# Reshaping an antibody interface against an aspartyl protease

The target is an aspartyl protease from the TACK group, or possibly one domain of it: MVVVGITRASITLMGEKESEVELIVDTGSILTWVKRGTLQKIGVKPRWEKEFRTIEGRIIKRKTGLIAIRHGGAEAGIEVVFGDRGDAEVLGVTALEGLGMEVDPVTRVLKRTSLLAI

The starting antibody Fv, with VH and VL each numbered sequentially, is: VH: QVQLVQSGAEVKKPGASVKVSCKGSGYNFKKHNIHWVRQAPGQRLEWIGEILRVFDIPYYNQKFKGRVTLTVDISASTAYMELSSLRSEDTAVYYCARLSLSEDGTSSLDVWGQGTLVTVSS VL: DVVMTQSPLSLPVTPGEPASISCRSSQSLLDDDGNNLLNWYLQKPGQSPQLLIYGASNRFSGVPDRFSGSGSGTDFTLKISRVEAEDVGVYYCMQDYEAPFTFGQGTKVEIK

Computed backbone of the complex, before any changes:
Amino acid sequence: MVVVGITRASITLMGEKESEVELIVDTGSILTWVKRGTLQKIGVKPRWEKEFRTIEGRIIKRKTGLIAIRHGGAEAGIEVVFGDRGDAEVLGVTALEGLGMEVDPVTRVLKRTSLLAI
Amino acid sequence: QVQLVQSGAEVKKPGASVKVSCKGSGYNFKKHNIHWVRQAPGQRLEWIGEILRVFDIPYYNQKFKGRVTLTVDISASTAYMELSSLRSEDTAVYYCARLSLSEDGTSSLDVWGQGTLVTVSS
Amino acid sequence: DVVMTQSPLSLPVTPGEPASISCRSSQSLLDDDGNNLLNWYLQKPGQSPQLLIYGASNRFSGVPDRFSGSGSGTDFTLKISRVEAEDVGVYYCMQDYEAPFTFGQGTKVEIK
């Protein structure tokens, strides 16, 4: 069942092996968030640690790593957050930019970014 | 058969650079990351870094901050490690190794090159 | 960095006798699926390292069944049920849970 107003994308995560996940597109998140267990299972290793501020104002720390992603024939390398059990799984802005995608403001569907001819 | 063959031993003076090659054969070279590990005389194995295969993005052990460069030539099935500003403490055997992932998500360095001795002396 | 500590560092053995090597990590190596990201390598004299055990307990292809690994979390053991002359060398544990990946100090196994 498609929920109106929420944009979802089927993303291939490419670590040492591939896994398909469905992520909510979140243009308010810079980084993409995936559950830690999913990333570990495909061989993505933690590389960095970053601080994030929750909506409640708490400071949390999460590990991040590097992953490749694919959607609709486009591929991108991104930094991904290793999410804890309670974290949402979202496709962030750096992933959208890397894939050359944007959210259509009317239909709420992912589409390729149009470029002006010069 | 799966192999990693490294370039030969090198003798360098302090301050110089060295570039070690690692040629893979017998497998799909693009499908596996190459890791670099060194072993100074009488010391433990020390991880240098890897290139993440999909985007040629290197990740280095901070110990080698600014002195190591890892590259890959996919068409030649060859990985390279360059270490600059050599010091006597860099005298070691340098190994390349292939990472493999099992179905349960565990990984290991399953194939190793024969090693390349780099000697740094005045 | 995750610190890996092996004991003993030197292990003289009589052929035919068992040997046991301990490895301890400074943090848990257990992933969310219950796998331990701990590997064991043997470096025979004059050779490059070779993989023996991956995932704490899985023997790599071609490794004799006298080698076994066990343990979980922070404490791991490699056992050789009956040491043979060809088993001499330095044994290393390695974590690949998070970068930088790190090795233990090594355990030198020799025939006495």

The structures and binding effects described here are all computed predictions, not laboratory measurements.

## CDR-L3 and the target's K45 loop

What effect does VL A99S have on affinity, given that the alanine forms a backbone-to-backbone hydrogen bond with target P46?

Predicted affinity increases, and this mutant becomes the parent sequence. Serine keeps the backbone bond. Elsewhere, VH F55 reaches target E75, while VH Y59 loses its hydrogen bond to target R47 and VL D31 leaves target Q40. These mixed shifts do not clearly explain the gain.

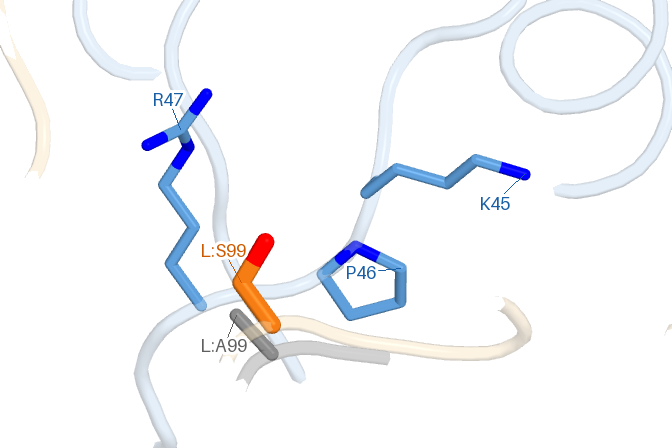
VL A99S beside target K45, P46 and R47, with the old side chain gray, the new one orange and target residues blue. These views use one predicted model apiece and draw its polar contacts as dashes; some don't hold up in repeat predictions, and the text doesn't count them.

VL F101 rests against target K45. Is the binder improved by VL F101Y?

It appears not; predicted binding worsens sharply, and phenylalanine stays. The mutant cannot be placed reliably on the target. Tyrosine adds only a hydroxyl, so this spot may lack room or a partner for a polar group.

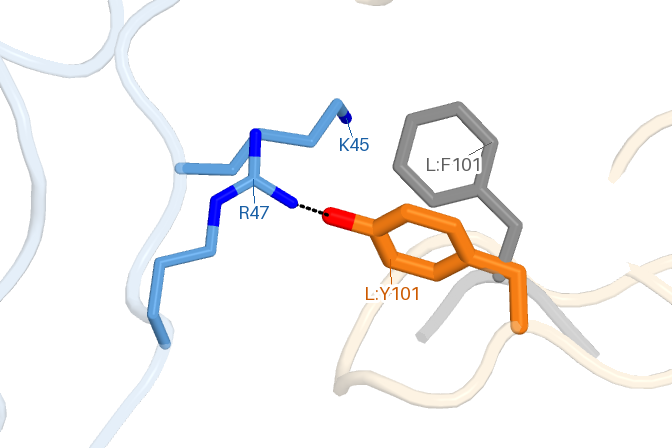
VL F101Y near target K45 and R47.

## CDR-H3 and neighbouring loops

VH L99 lies against target E16. What would you expect VH L99H to do to binding?

Probably strengthen it, according to the prediction, so histidine joins the parent sequence. It still packs against target E16 and adds a hydrogen bond, although VH N33 loses one to that glutamate. A side chain that can donate a hydrogen bond plausibly suits the carboxylate better than leucine does.

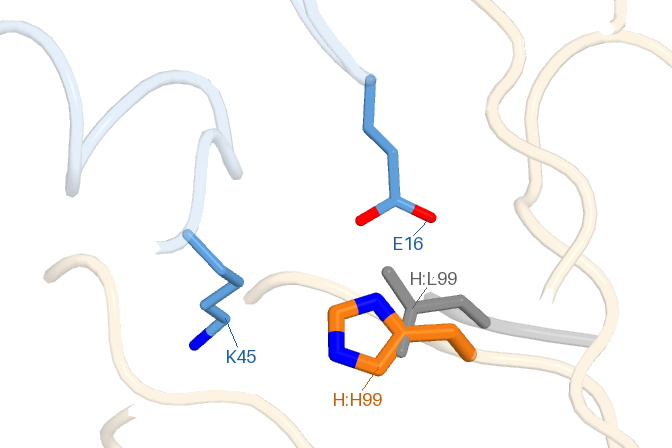
VH L99H with target E16 and K45.

VH L101 contacts target K17, I42 and G43. Does VH L101N improve binding, or is it a liability?

It is predicted to be a serious liability and is dropped. No dependable bound structure emerges. The polar amide is probably a poor replacement for leucine against target I42 and the hydrocarbon stem of target K17.

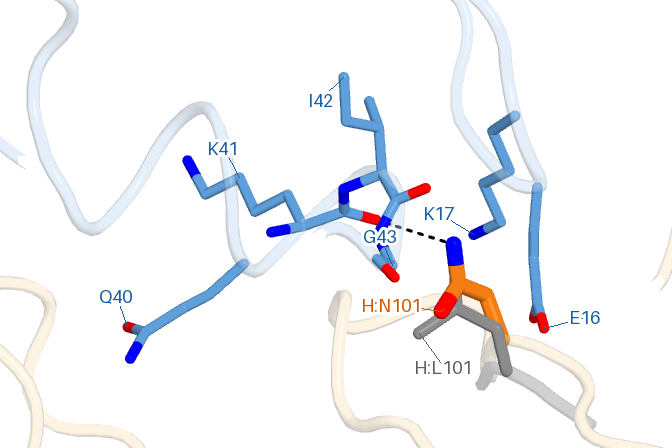
VH L101N among target E16, K17, I42 and G43.

VL D32 packs against target R36 and forms a salt bridge with it. Does VL D32Y impair binding?

No; predicted binding is left about intact, and the parent sequence keeps aspartate. Tyrosine lies against R36 and G37 in a target helix, and VH Y59 loses its bond to the target R47 backbone. The ring's packing may offset the missing charge pair.

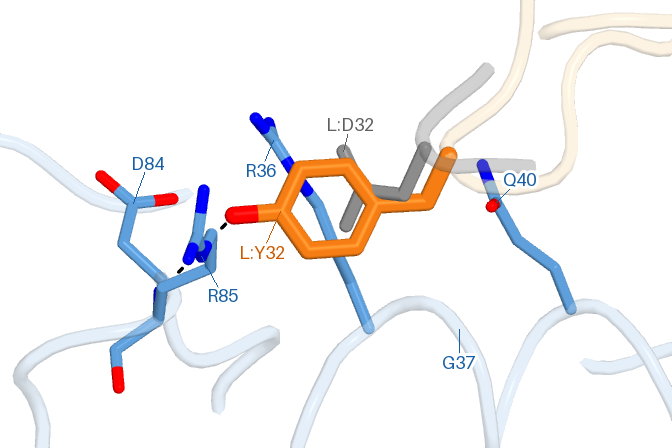
VL D32Y beside target R36, G37 and Q40.

VH F55 covers target A68, A76 and G77, VH H99 hydrogen-bonds to target E16, and VH L101 meets target K17, I42 and G43. How do VH F55Y, H99L and L101F together affect the thermodynamic favourability of binding?

It goes down steeply in the prediction, and none is kept. The mutant has no trustworthy modelled complex. Removing the helpful histidine probably contributes, and the bulkier side chains may fit poorly, but their effects cannot be separated.

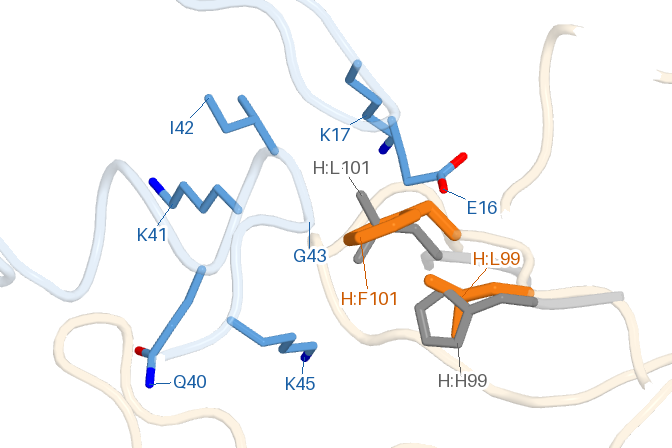
VH L101F and H99L near target E16, K17, I42 and K45.

VH S107 hydrogen-bonds to target K45. What is the effect of VH S107T on affinity?

Computed affinity increases, and threonine is carried forward. It preserves the hydrogen bond and also packs against the lysine, probably through its extra methyl group. Among other shifts, VH N33 regains a hydrogen bond to target E16, and VL D96 loses its salt bridge to target K45.

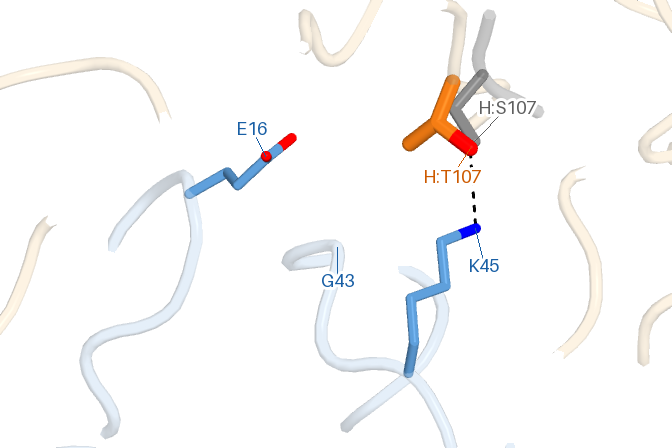
VH S107T with target E16, G43 and K45.

## CDR-H2 and the light-chain loops

VH F55 now covers target A68 and E75 through G77, VH H99 bonds to target E16, and VH S100 only grazes that glutamate. Is the binder improved by combining VH F55G, H99L and S100R?

It appears not; modelled binding worsens, so the parent sequence stands. Neither glycine nor arginine holds a lasting target contact, and leucine touches target E16 without a hydrogen bond. Losing the ring and losing the histidine could both matter.

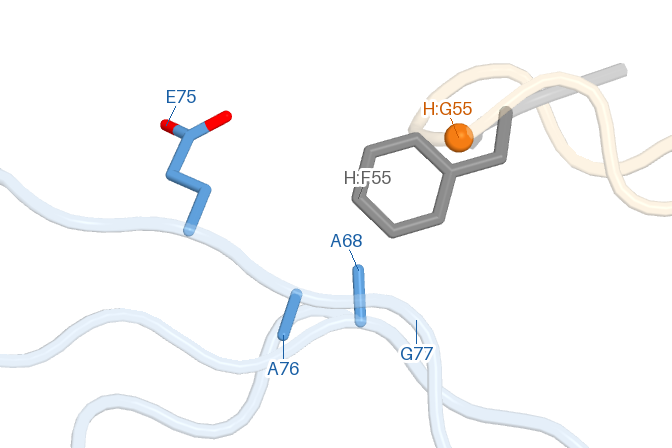
VH F55G opposite target A68, E75, A76 and G77.

VL L37 only just reaches target K45. What, if anything, should VL L37Q do to binding strength?

Probably nothing: the prediction is about the same, and leucine is retained. Glutamine does form a hydrogen bond to target K45, but that may merely repay the cost of taking both groups out of water.

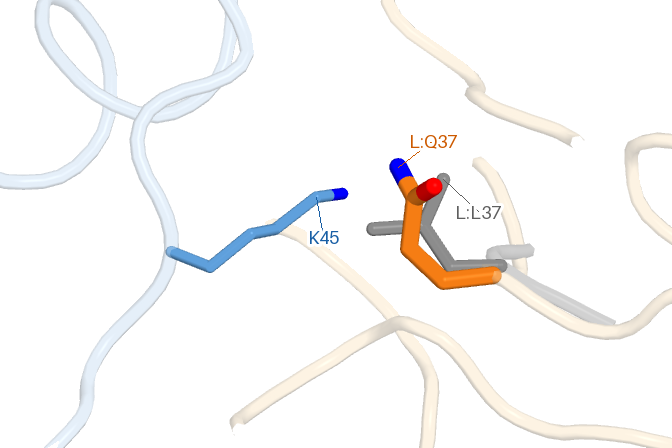
VL L37Q next to target K45.

VH F55 sits on the target A68 patch, VL Y97 skims target R36, Q40, K45 and P46, and VL E98 touches target P46 and pairs with target K63. Do VH F55K, VL Y97Q and VL E98L together improve binding, or are they a liability?

They are a major predicted liability and are discarded. The binding arrangement becomes uncertain. Giving up both aromatic packing and a salt bridge is a plausible cause, though no single substitution can be blamed.

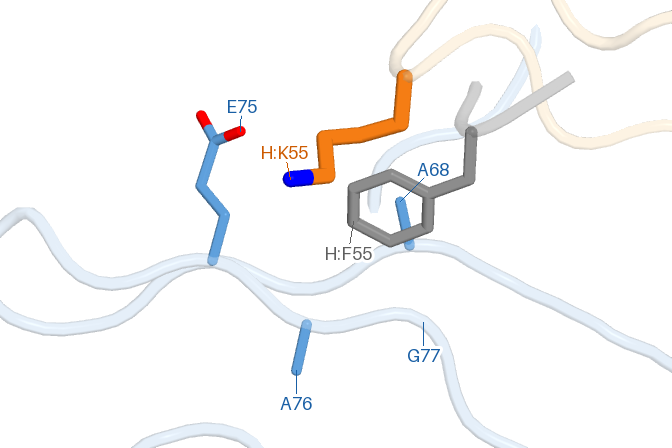
VH F55K with target A68, E75, A76 and G77.

## Around target K17 and I42

VH Y59 lies against target R47 and W48 and bonds to the R47 backbone. VH L101 contacts target E16, K17 and I42, while VH E103 has no stable partner. Does combining VH Y59I, L101I and E103D impair binding?

No, it improves predicted binding, and all three enter the parent sequence. VH I59 loses the hydrogen bond but extends its packing to target L66, and VH I101 keeps leucine's partners. The backbones of VH D103 and S102 now bond to target K17. Broader packing or a better-seated loop may be responsible, but the credit belongs to the set.

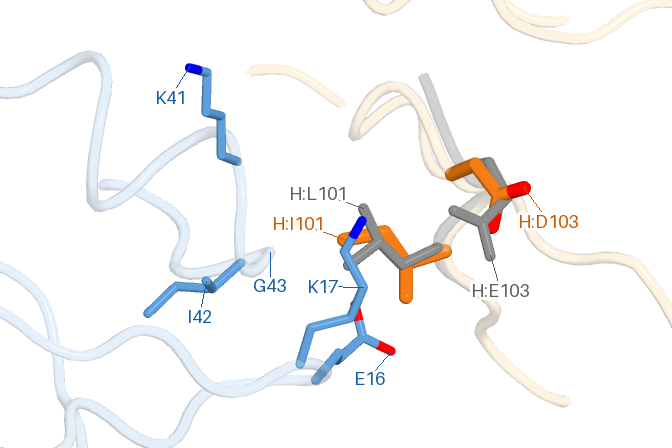
VH L101I and E103D beside target E16, K17 and I42.

VH G105 brushes target K17, Q40 and K41. How is the thermodynamic favourability of binding affected by VH G105A?

It is computed to fall greatly, so glycine remains. Alanine makes only faint contact with target K17, and so small a change does not explain the loss. The loop may need a backbone shape or tight clearance that glycine allows.

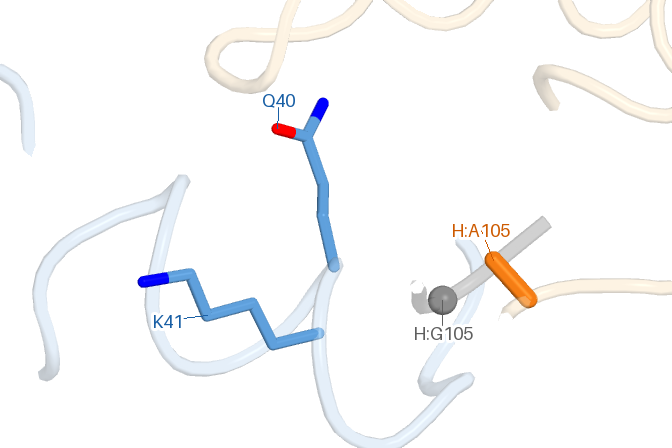
VH G105A near target Q40 and K41.

VH I101 nestles against target E16, K17 and I42. What does VH I101S do to affinity?

Predicted affinity decreases markedly, and isoleucine is kept. No reliable complex is found. As with asparagine here, a small polar side chain probably cannot supply the nonpolar packing of leucine or isoleucine.

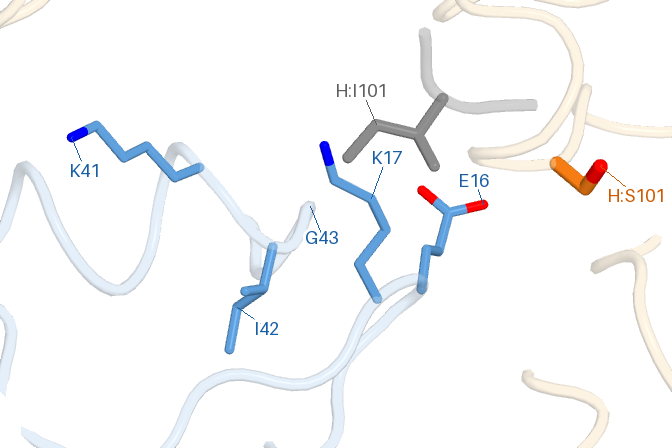
VH I101S laid onto the earlier design's pose, with target E16, K17 and I42.

## Around target R47 and K63

VH E50 forms a salt bridge with target R47, VL D31 touches target Q40, and VL E98 meets target P46 and K63. Is the binder improved by VH E50Y with VL D31T and E98Q?

It appears not; predicted binding is far worse, and the parent sequence is unchanged. The mutant finds no convincing position on the target. Removing these acidic groups probably spoils the charge match with a basic surface, though the tyrosine's bulk could also interfere.

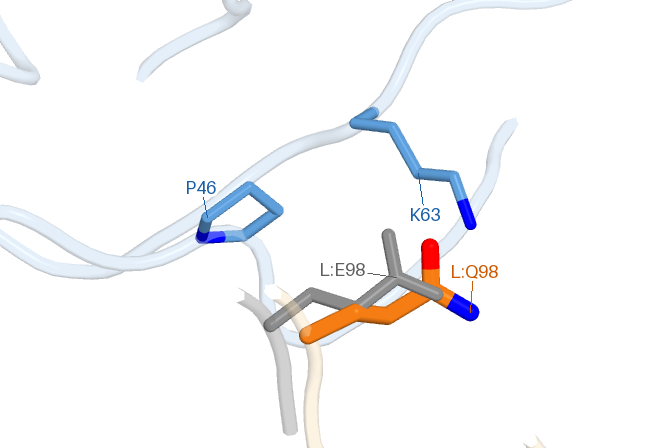
VL E98Q laid onto the earlier design's pose, with target P46 and K63.

VL E98 leans on target P46 and makes a salt bridge with target K63. What would you expect VL E98N alone to do to binding?

Probably weaken it, as modelled, so glutamate stays. Asparagine still contacts target P46 but loses the salt bridge, while VH N33 gains packing against target E16. Glutamate's charge and reach toward the lysine both seem useful.

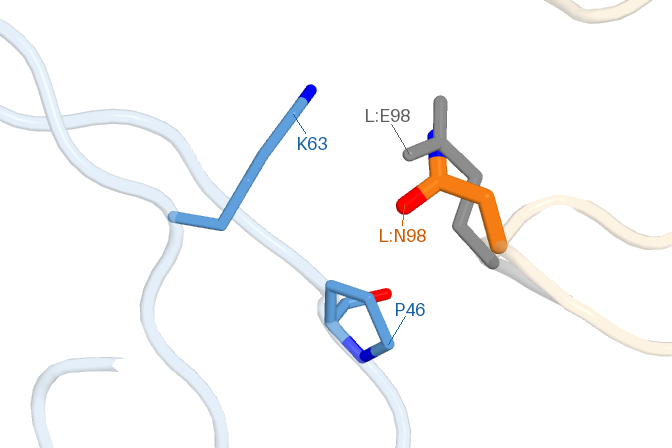
VL E98N beside target P46 and K63.

## The whole interface

The best design carries VH Y59I, L99H, L101I, E103D and S107T with VL A99S, and is predicted to bind far better than the starting antibody.

Its sequence is: VH: QVQLVQSGAEVKKPGASVKVSCKGSGYNFKKHNIHWVRQAPGQRLEWIGEILRVFDIPIYNQKFKGRVTLTVDISASTAYMELSSLRSEDTAVYYCARHSISDDGTTSLDVWGQGTLVTVSS VL: DVVMTQSPLSLPVTPGEPASISCRSSQSLLDDDGNNLLNWYLQKPGQSPQLLIYGASNRFSGVPDRFSGSGSGTDFTLKISRVEAEDVGVYYCMQDYESPFTFGQGTKVEIK

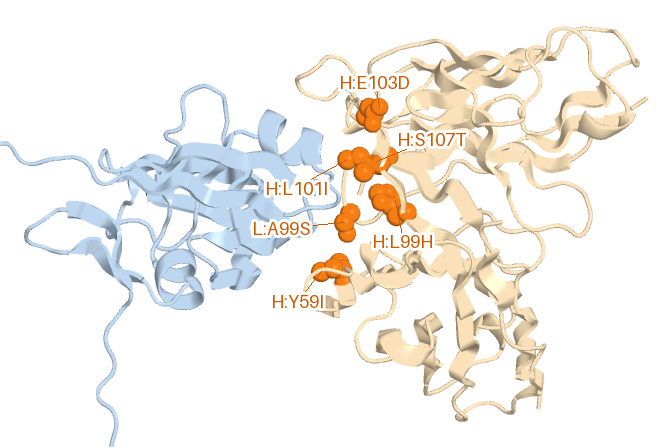
The final complex, with the target pale blue, the binder pale orange and side chains that differ from the start as orange spheres.

What does this target want from a binder?

The predictions favor acidic partners for its basic surface, most clearly VL E98 opposite target K63. VH E50 pairs with target R47, although it is never changed alone. Not every charge pair is essential, since VL D32 tolerates tyrosine.

In CDR-H3, they favor histidine at VH 99 to bond with target E16, a branched nonpolar residue at VH 101 against target K17 and I42, glycine at VH 105, and threonine at VH 107 against target K45. In CDR-L3, they prefer serine at VL 99 beside target P46 and R47, and phenylalanine at VL 101 against target K45.

Nonpolar VH L52, V54, F55 and I59 cover the target strands around W48, L66, A68 and A76. Support for VH F55 and I59, like that for VH D103, comes only from contacts and combined substitutions, and VH L52 and V54 are untested.

The predictions argue against small polar residues at VH 101, even an added methyl at VH 105, an added hydroxyl at VL 101, and loss of the negative charge at VL 98.